The target is a bacterial DUF1508 domain-containing protein.

Target sequence: MFNFQFFLISKPIISIMGKFVISTRKNGEVQFNLKAGNGEVILASEGYSAKTSALNGIESVRKNASDDNRYERKESKNGKFMFNLKASNGQVIGTSELYESASGRDKGIESVKRNAPDATIDDQTA

Starting nanobody sequence: EVQLVESGGGLVQPGRSLTLSCAASGFTFSDYIYGWYRQAPGKQRELVAAITSALALYADSVKGRFTISRDNAKNSIYLQMNSLRPEDTALYYCAAFGDNDDDPDYWGQGTQVTVSS

Predicted complex (target, then binder):
Amino acid sequence: MFNFQFFLISKPIISIMGKFVISTRKNGEVQFNLKAGNGEVILASEGYSAKTSALNGIESVRKNASDDNRYERKESKNGKFMFNLKASNGQVIGTSELYESASGRDKGIESVKRNAPDATIDDQTA
Amino acid sequence: EVQLVESGGGLVQPGRSLTLSCAASGFTFSDYIYGWYRQAPGKQRELVAAITSALALYADSVKGRFTISRDNAKNSIYLQMNSLRPEDTALYYCAAFGDNDDDPDYWGQGTQVTVSS
């Protein structure tokens, strides 16, 4: 017997906006992840001591995401590719996953540029 | 001199609405994140809502009832409080956050909200 409701709910007809998901780590620190509209995590924050610090980090990502000069492109010692997004003061405000190619990483950067400026907040703390 | 001045508090019946205002002066308004905090007698001060240039975040106890907003042209922050409950009774503070977000750089003196029949 199918649960017909799952199929109807899982296929919305509108574009799904990217979002900043705020969550609590096991150690009590607050962090955010930027998710693209398809649900993929495209940028992850450090841990913060307070939710207002995470909110400021999110604002910094929104402000800096469109400026290509704020992206630090890196290669790991294992031949994988990643990037950091930096604030104007040079502080790392978000870090990518590892990619298998420079092209994949560069697509990840473009995804952050597209999603961050208009993303909403999904506060999953407490 | 930097100032945050709250207004709009008062005594209201449960289920009614109030709007709190916070007028900011003495600094570049757009450089800051703002928050509303509240402190009930004998309790710790708690974050109620915070707002960036476009994003807002709320305590679970007020989601769907309270709305934070800002007006950069008037250097003002607002808290629209709907469906007020007795447990919303507290001294409400406006706060501003600069580069250090763990603690606000500036606080207002507070405005009292009392929800009682």

All structures here are computed, and the effects on binding are estimates that no experiment has tested.

## Design 1: L57I

Problem: Binder L57, in the CDR2 loop, rests against target K51, L55 and D123. Does L57I reduce predicted affinity?

Solution: No, predicted affinity seems to increase. Isoleucine keeps target K51 and L55 and trades D123 for I121, plausibly a better partner for a greasy side chain. This becomes the working design.

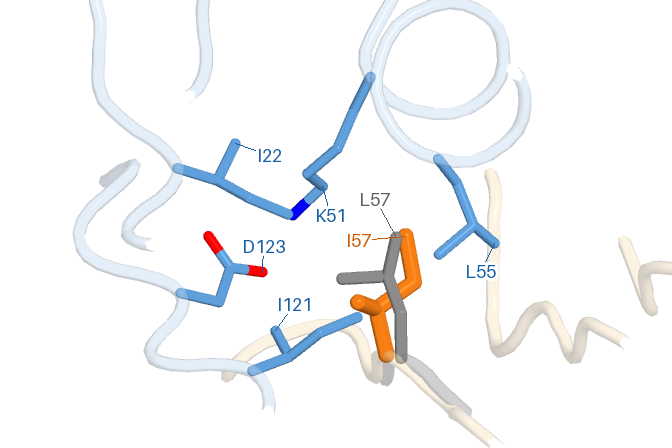
L57I beside target I22, K51, L55, I121 and D123, with the old side chain gray, the new one orange and target residues blue. Each close-up shows one of several predicted models, with close polar atoms joined by dashes; a bond that most other predictions lack is treated as absent in the text.

## Design 2: T52G

Problem: Binder T52, in CDR2, lies against target L55 and E59. Does T52G improve modelled binding?

Solution: Yes, an improvement is predicted, and the swap stays. Glycine only grazes those residues, but its neighbors shift. Binder S53 gains a backbone hydrogen bond to target E59 and loses a bond to R62, binder I57 trades target I121 for T52, and binder K63 forms a salt bridge with target D123. Removing the side chain may let the loop settle more comfortably.

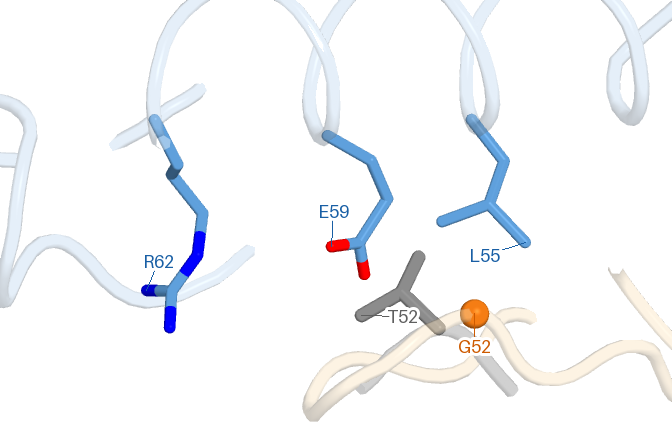
T52G beside target L55, E59 and R62.

## Design 3: Y58R

Problem: Binder Y58, in CDR2, hydrogen-bonds to target K51 through its backbone. Relative to the working design, would Y58R be expected to raise or lower binding?

Solution: Lower it, most likely, so tyrosine stays. The backbone bond survives, but the salt bridge from binder K63 to target D123 disappears, which may account for the loss.

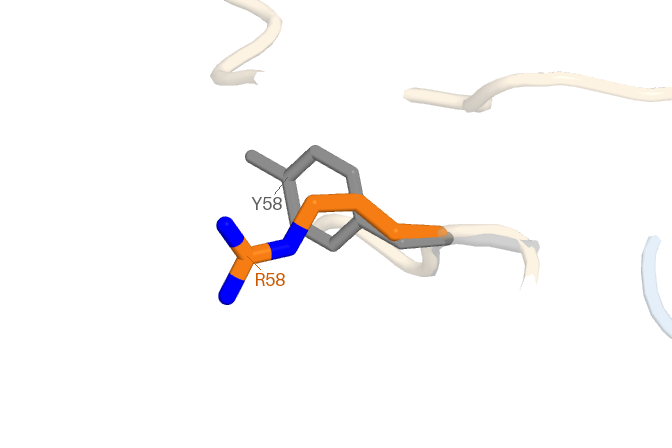
Y58R, with no target residue near enough to draw.

## Design 4: A54S

Problem: Binder A54, in CDR2, only brushes target E59 and R62. Does A54S reduce predicted affinity?

Solution: No, computed affinity seems steady. Serine adds a hydrogen bond to target R62, which perhaps merely replaces bonds to water. The working design keeps alanine.

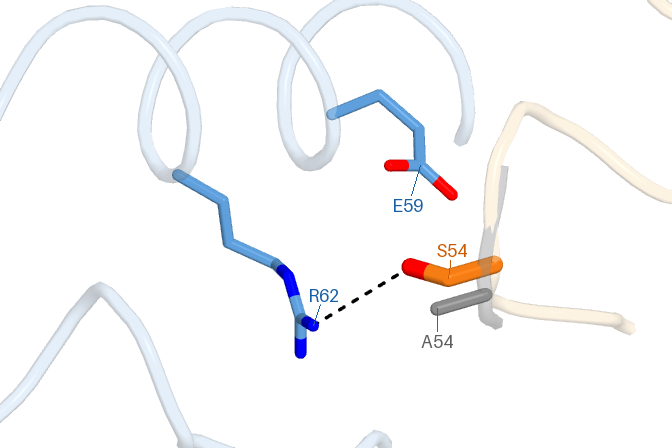
A54S beside target E59 and R62.

## Design 5: A50T

Problem: Binder A50, in CDR2, makes faint contact with T52 and L55 on the target's helix. Does A50T improve modelled binding?

Solution: No, a large regression is predicted, with no reliable placement of the binder. Threonine's branched side chain may need more room than the helix leaves.

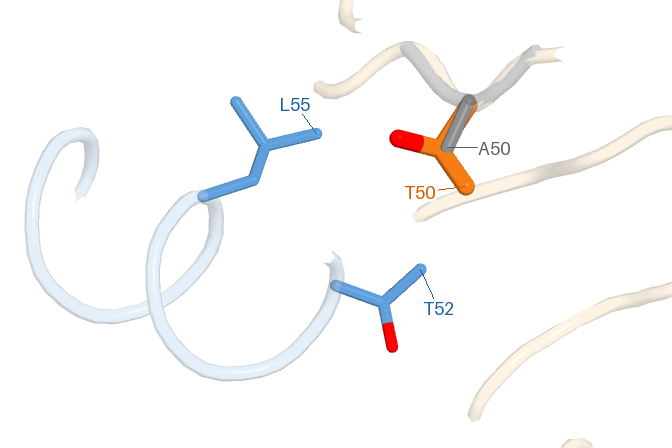
A50T laid onto the earlier design's pose, beside target T52 and L55.

## Design 6: A50V

Problem: Valine has threonine's shape without the hydroxyl. At the same binder alanine, beside target T52 and L55, would A50V be expected to raise or lower binding?

Solution: Lower it sharply, most likely. Again no trustworthy pose emerges. Since polar and nonpolar versions both fail, bulk is the likelier culprit, and alanine stays.

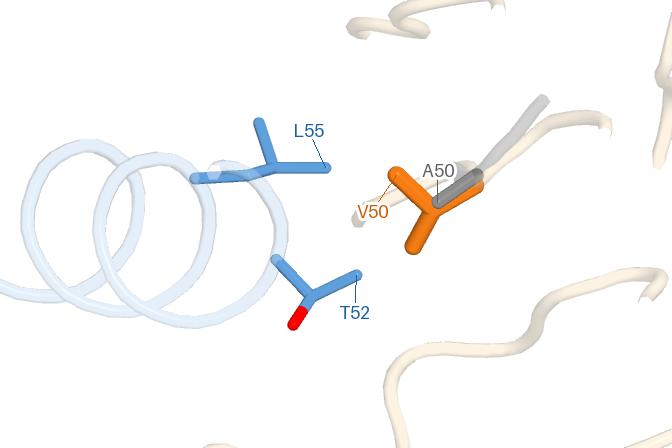
A50V beside target T52 and L55.

## Design 7: I33S

Problem: Binder I33, in CDR1, leans on target L55 and N56. Does I33S reduce predicted affinity?

Solution: Yes, predicted affinity falls steeply, and the complex cannot be modelled with confidence. Small, polar serine probably cannot cover the helix surface as isoleucine does.

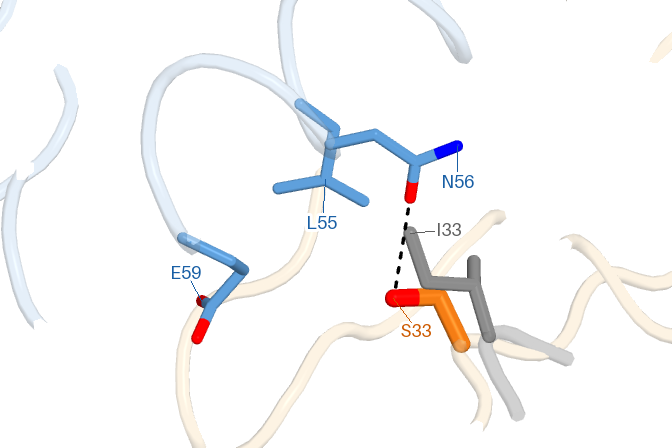
I33S beside target L55, N56 and E59.

## Design 8: L55A

Problem: Binder L55, in CDR2, nestles against target R62 and I121. Does L55A improve modelled binding?

Solution: No, the prediction is a severe regression, with the binder's position uncertain. Alanine is also nonpolar, so leucine's reach appears to matter.

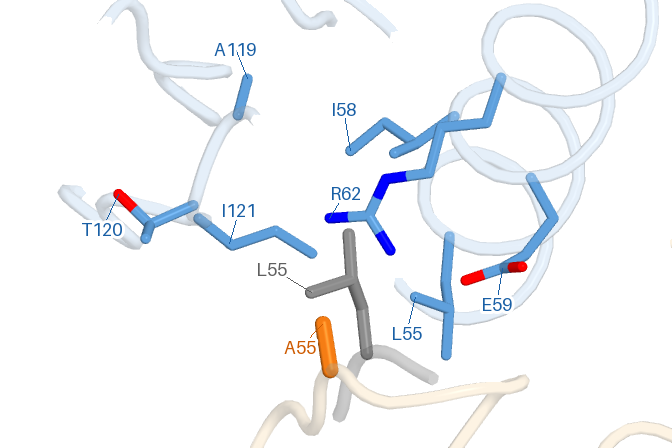
L55A among target L55, I58, E59, R62 and I121.

## Design 9: S53K

Problem: Binder S53, in CDR2, hydrogen-bonds to target E59 through both backbone and side chain. Would S53K be expected to raise or lower binding?

Solution: Lower it, most likely. Only the backbone bond remains, and lysine forms no salt bridge with the glutamate. A short, well-placed hydroxyl seems worth more here than an opposite charge.

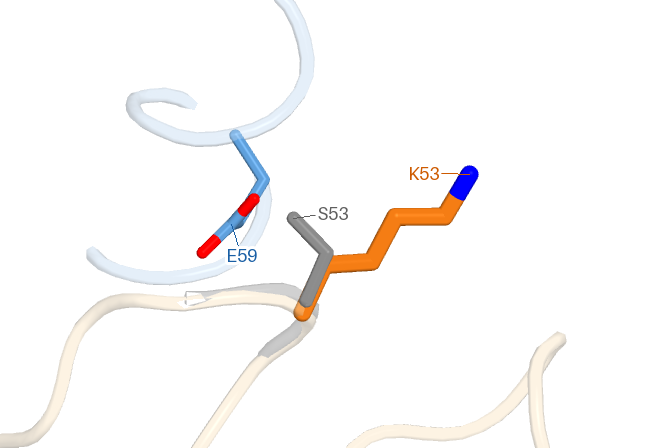
S53K beside target E59.

## Design 10: D101T

Problem: Binder D101, in CDR3, makes backbone hydrogen bonds to target T52 and S53, rests on S53 and N56, and hydrogen-bonds to N56. Does D101T reduce predicted affinity?

Solution: No, predicted affinity rises greatly, and the swap joins the working design. Threonine preserves the backbone bonds and packing, while its side chain bonds to target S53 instead of N56. That bond may be better placed, and a neutral hydroxyl generally costs less to bury than a charge.

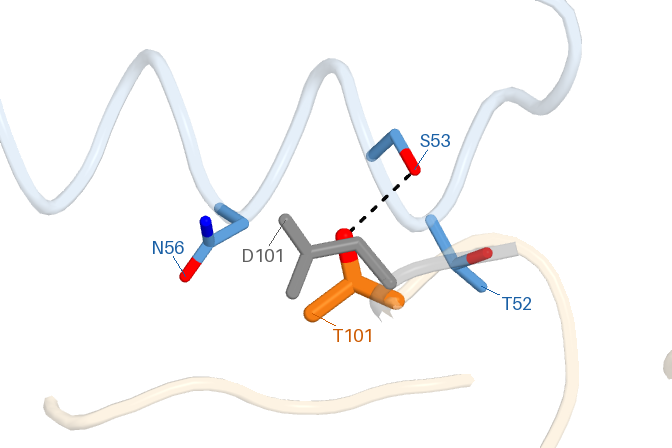
D101T beside target T52, S53 and N56.

## Design 11: I57N

Problem: Binder I57 now touches target K51, T52, L55 and I121. Does I57N improve modelled binding?

Solution: No, a large regression is predicted, without a dependable pose. Asparagine is similar in size to leucine and isoleucine but polar, suggesting that this patch needs a hydrophobic partner.

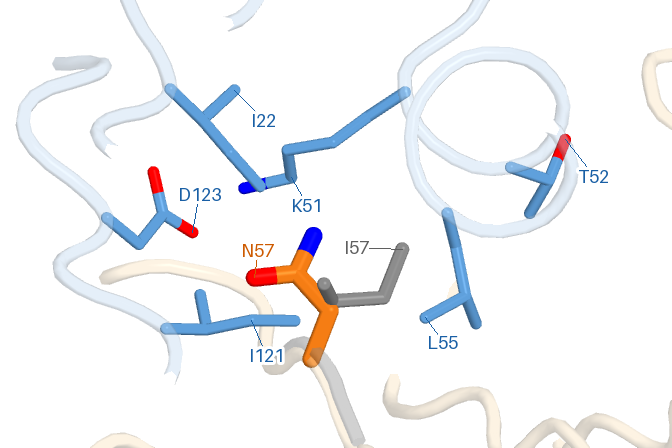
I57N laid onto the earlier design's pose, near target K51, T52, L55 and I121.

## Design 12: T101F

Problem: Binder T101 sits against target S53 and N56, with its hydroxyl bonded to S53. Would T101F be expected to raise or lower binding?

Solution: Lower it, most likely. Phenylalanine retains the packing and backbone bonds, and even adds a backbone-to-backbone bond with target S53. That apparently cannot make up for the missing hydroxyl.

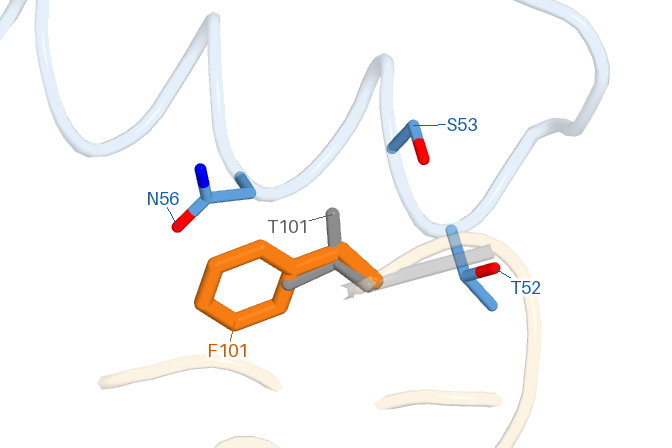
T101F beside target T52, S53 and N56.

## Design 13: D102Q

Problem: Binder D102, in CDR3, hydrogen-bonds to target S49 and S53, touches target A50, and makes a further backbone bond to S53. Does D102Q reduce predicted affinity?

Solution: Yes, computed affinity seems to decrease. Glutamine holds on to target S49 and A50 but loses both bonds to S53. The shorter, charged aspartate may be better suited to bridging the two serines.

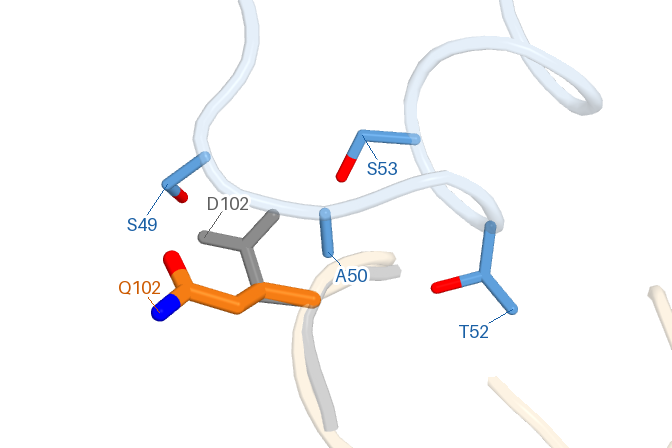
D102Q beside target S49, A50, T52 and S53.

## Design 14: I33K

Problem: In the working design, binder I33 lies against target N56. Does I33K improve modelled binding?

Solution: No, modelled binding is far worse, and no convincing pose appears. With serine failing too, this position probably needs nonpolar bulk, which a flexible, charged chain supplies poorly.

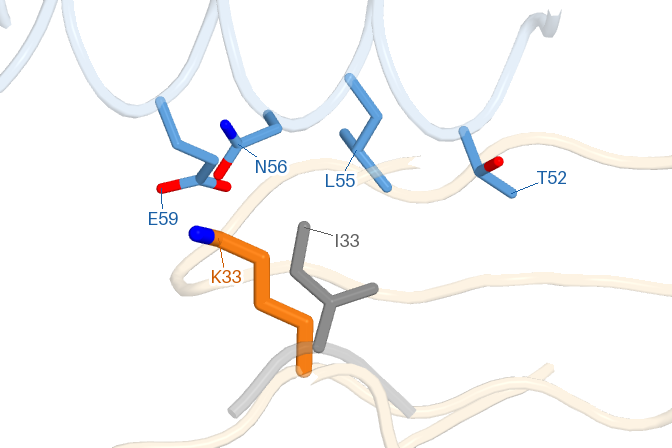
I33K laid onto the earlier design's pose, beside target T52, L55, N56 and E59.

## Design 15: D102G

Problem: Binder D102 links target S49 and S53 while touching A50. Would D102G be expected to raise or lower binding?

Solution: Lower it, most likely. Glycine makes only backbone bonds, to target T52 and S53. Binder I33 gains contact with target L55, but backbone bonds vanish from binder A54 and L55 to target E59, and from binder T101 to target T52. As with glutamine, breaking the bridge between the serines is a plausible cause.

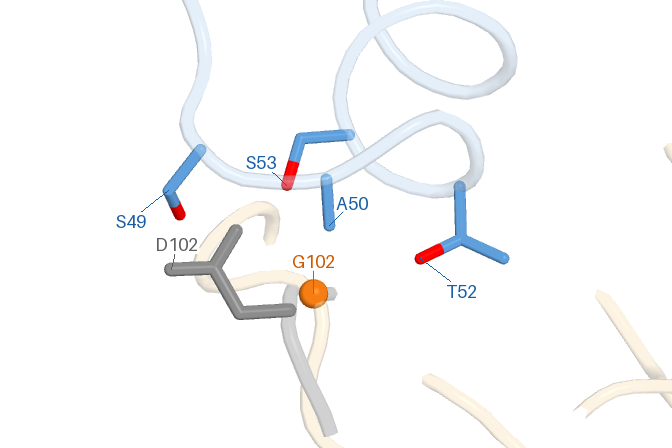
D102G beside target S49, A50, T52 and S53.

## Design 16: L55E

Problem: Binder L55 presses on target R62 and I121, and its backbone bonds to E59. Does L55E reduce predicted affinity?

Solution: Yes, predicted affinity drops heavily. Glutamate touches target T120 and I121 and bonds to the I121 backbone, but lets go of R62 and E59. Binder I33 gains a contact, while binder A54, K63 and T101 each give one up. Together with the alanine result, this suggests a need for a sizeable hydrophobic side chain.

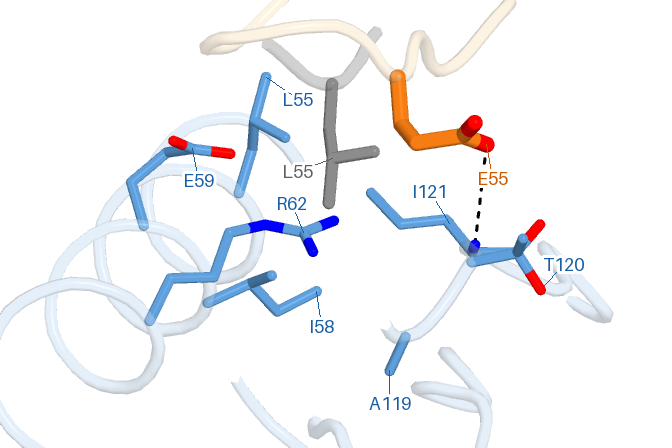
L55E among target E59, R62, T120 and I121.

## Design 17: T101I

Problem: Binder T101 bonds to target T52 and S53 and rests on S53 and N56. Does T101I, which keeps the branching, improve modelled binding?

Solution: No, a regression is predicted. Isoleucine adds packing against target T52 but loses the hydrogen bonds to S53, and binder A54, L55 and D102 lose backbone bonds too. Like phenylalanine, it points to the value of threonine's hydroxyl.

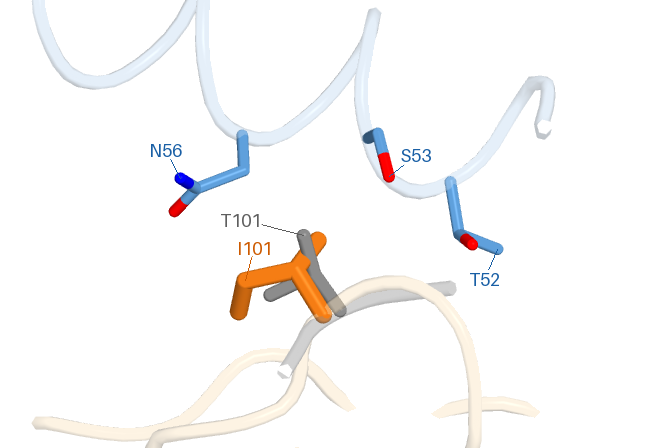
T101I beside target T52, S53 and N56.

## Design 18: G52W

Problem: Binder G52 just skims target L55 and E59. Would G52W be expected to raise or lower binding?

Solution: Lower it drastically, most likely, and the pose becomes unreliable. Where glycine is favored even over threonine, tryptophan probably wedges the loop away from the helix.

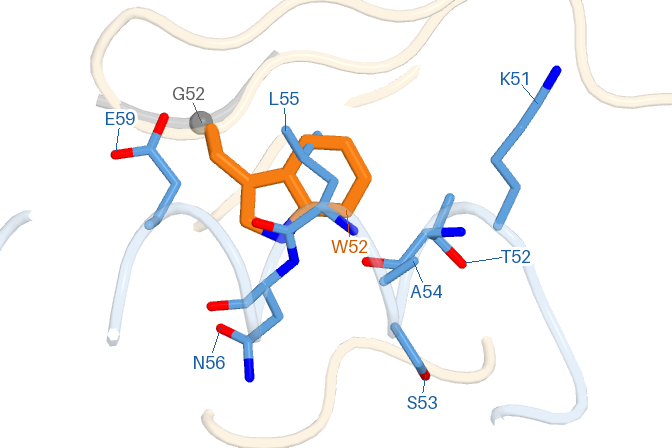
G52W laid onto the earlier design's pose, near target T52, L55, N56 and E59.

## What this target wants

The best design carries L57I, T52G and D101T, and is predicted to bind far better than the start, with a confidently modelled interface.

Final sequence: EVQLVESGGGLVQPGRSLTLSCAASGFTFSDYIYGWYRQAPGKQRELVAAIGSALAIYADSVKGRFTISRDNAKNSIYLQMNSLRPEDTALYYCAAFGDNTDDPDYWGQGTQVTVSS

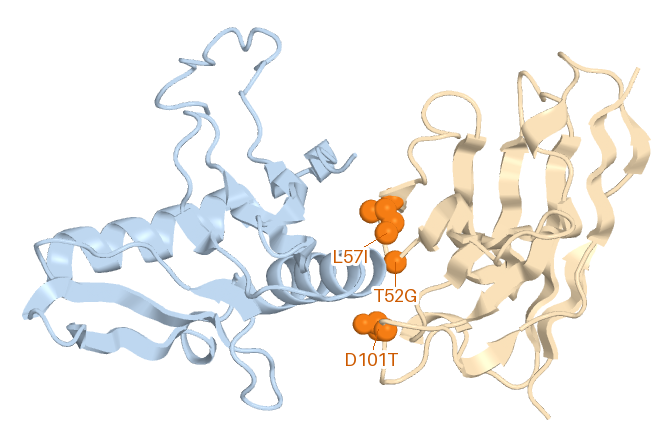
The final complex, with the target pale blue, the binder pale orange and the side chains changed by L57I, T52G and D101T as orange spheres.

The predictions favor substantial hydrophobic side chains at binder positions 33, 55 and 57, covering the target's helix from K51 to R62 and the neighboring strand at I121. They also favor short polar groups: binder S53 for target E59, binder T101 for target S53, and binder D102 for target S49 and S53. Binder positions 50 and 52 do best as tiny alanine and glycine, so light contact need not mean spare room.

The predicted hazards are adding bulk at those two positions, shrinking the hydrophobic anchors or making them polar, putting arginine at binder position 58, and giving up well-placed side-chain hydrogen bonds for extra length, grease or flexibility.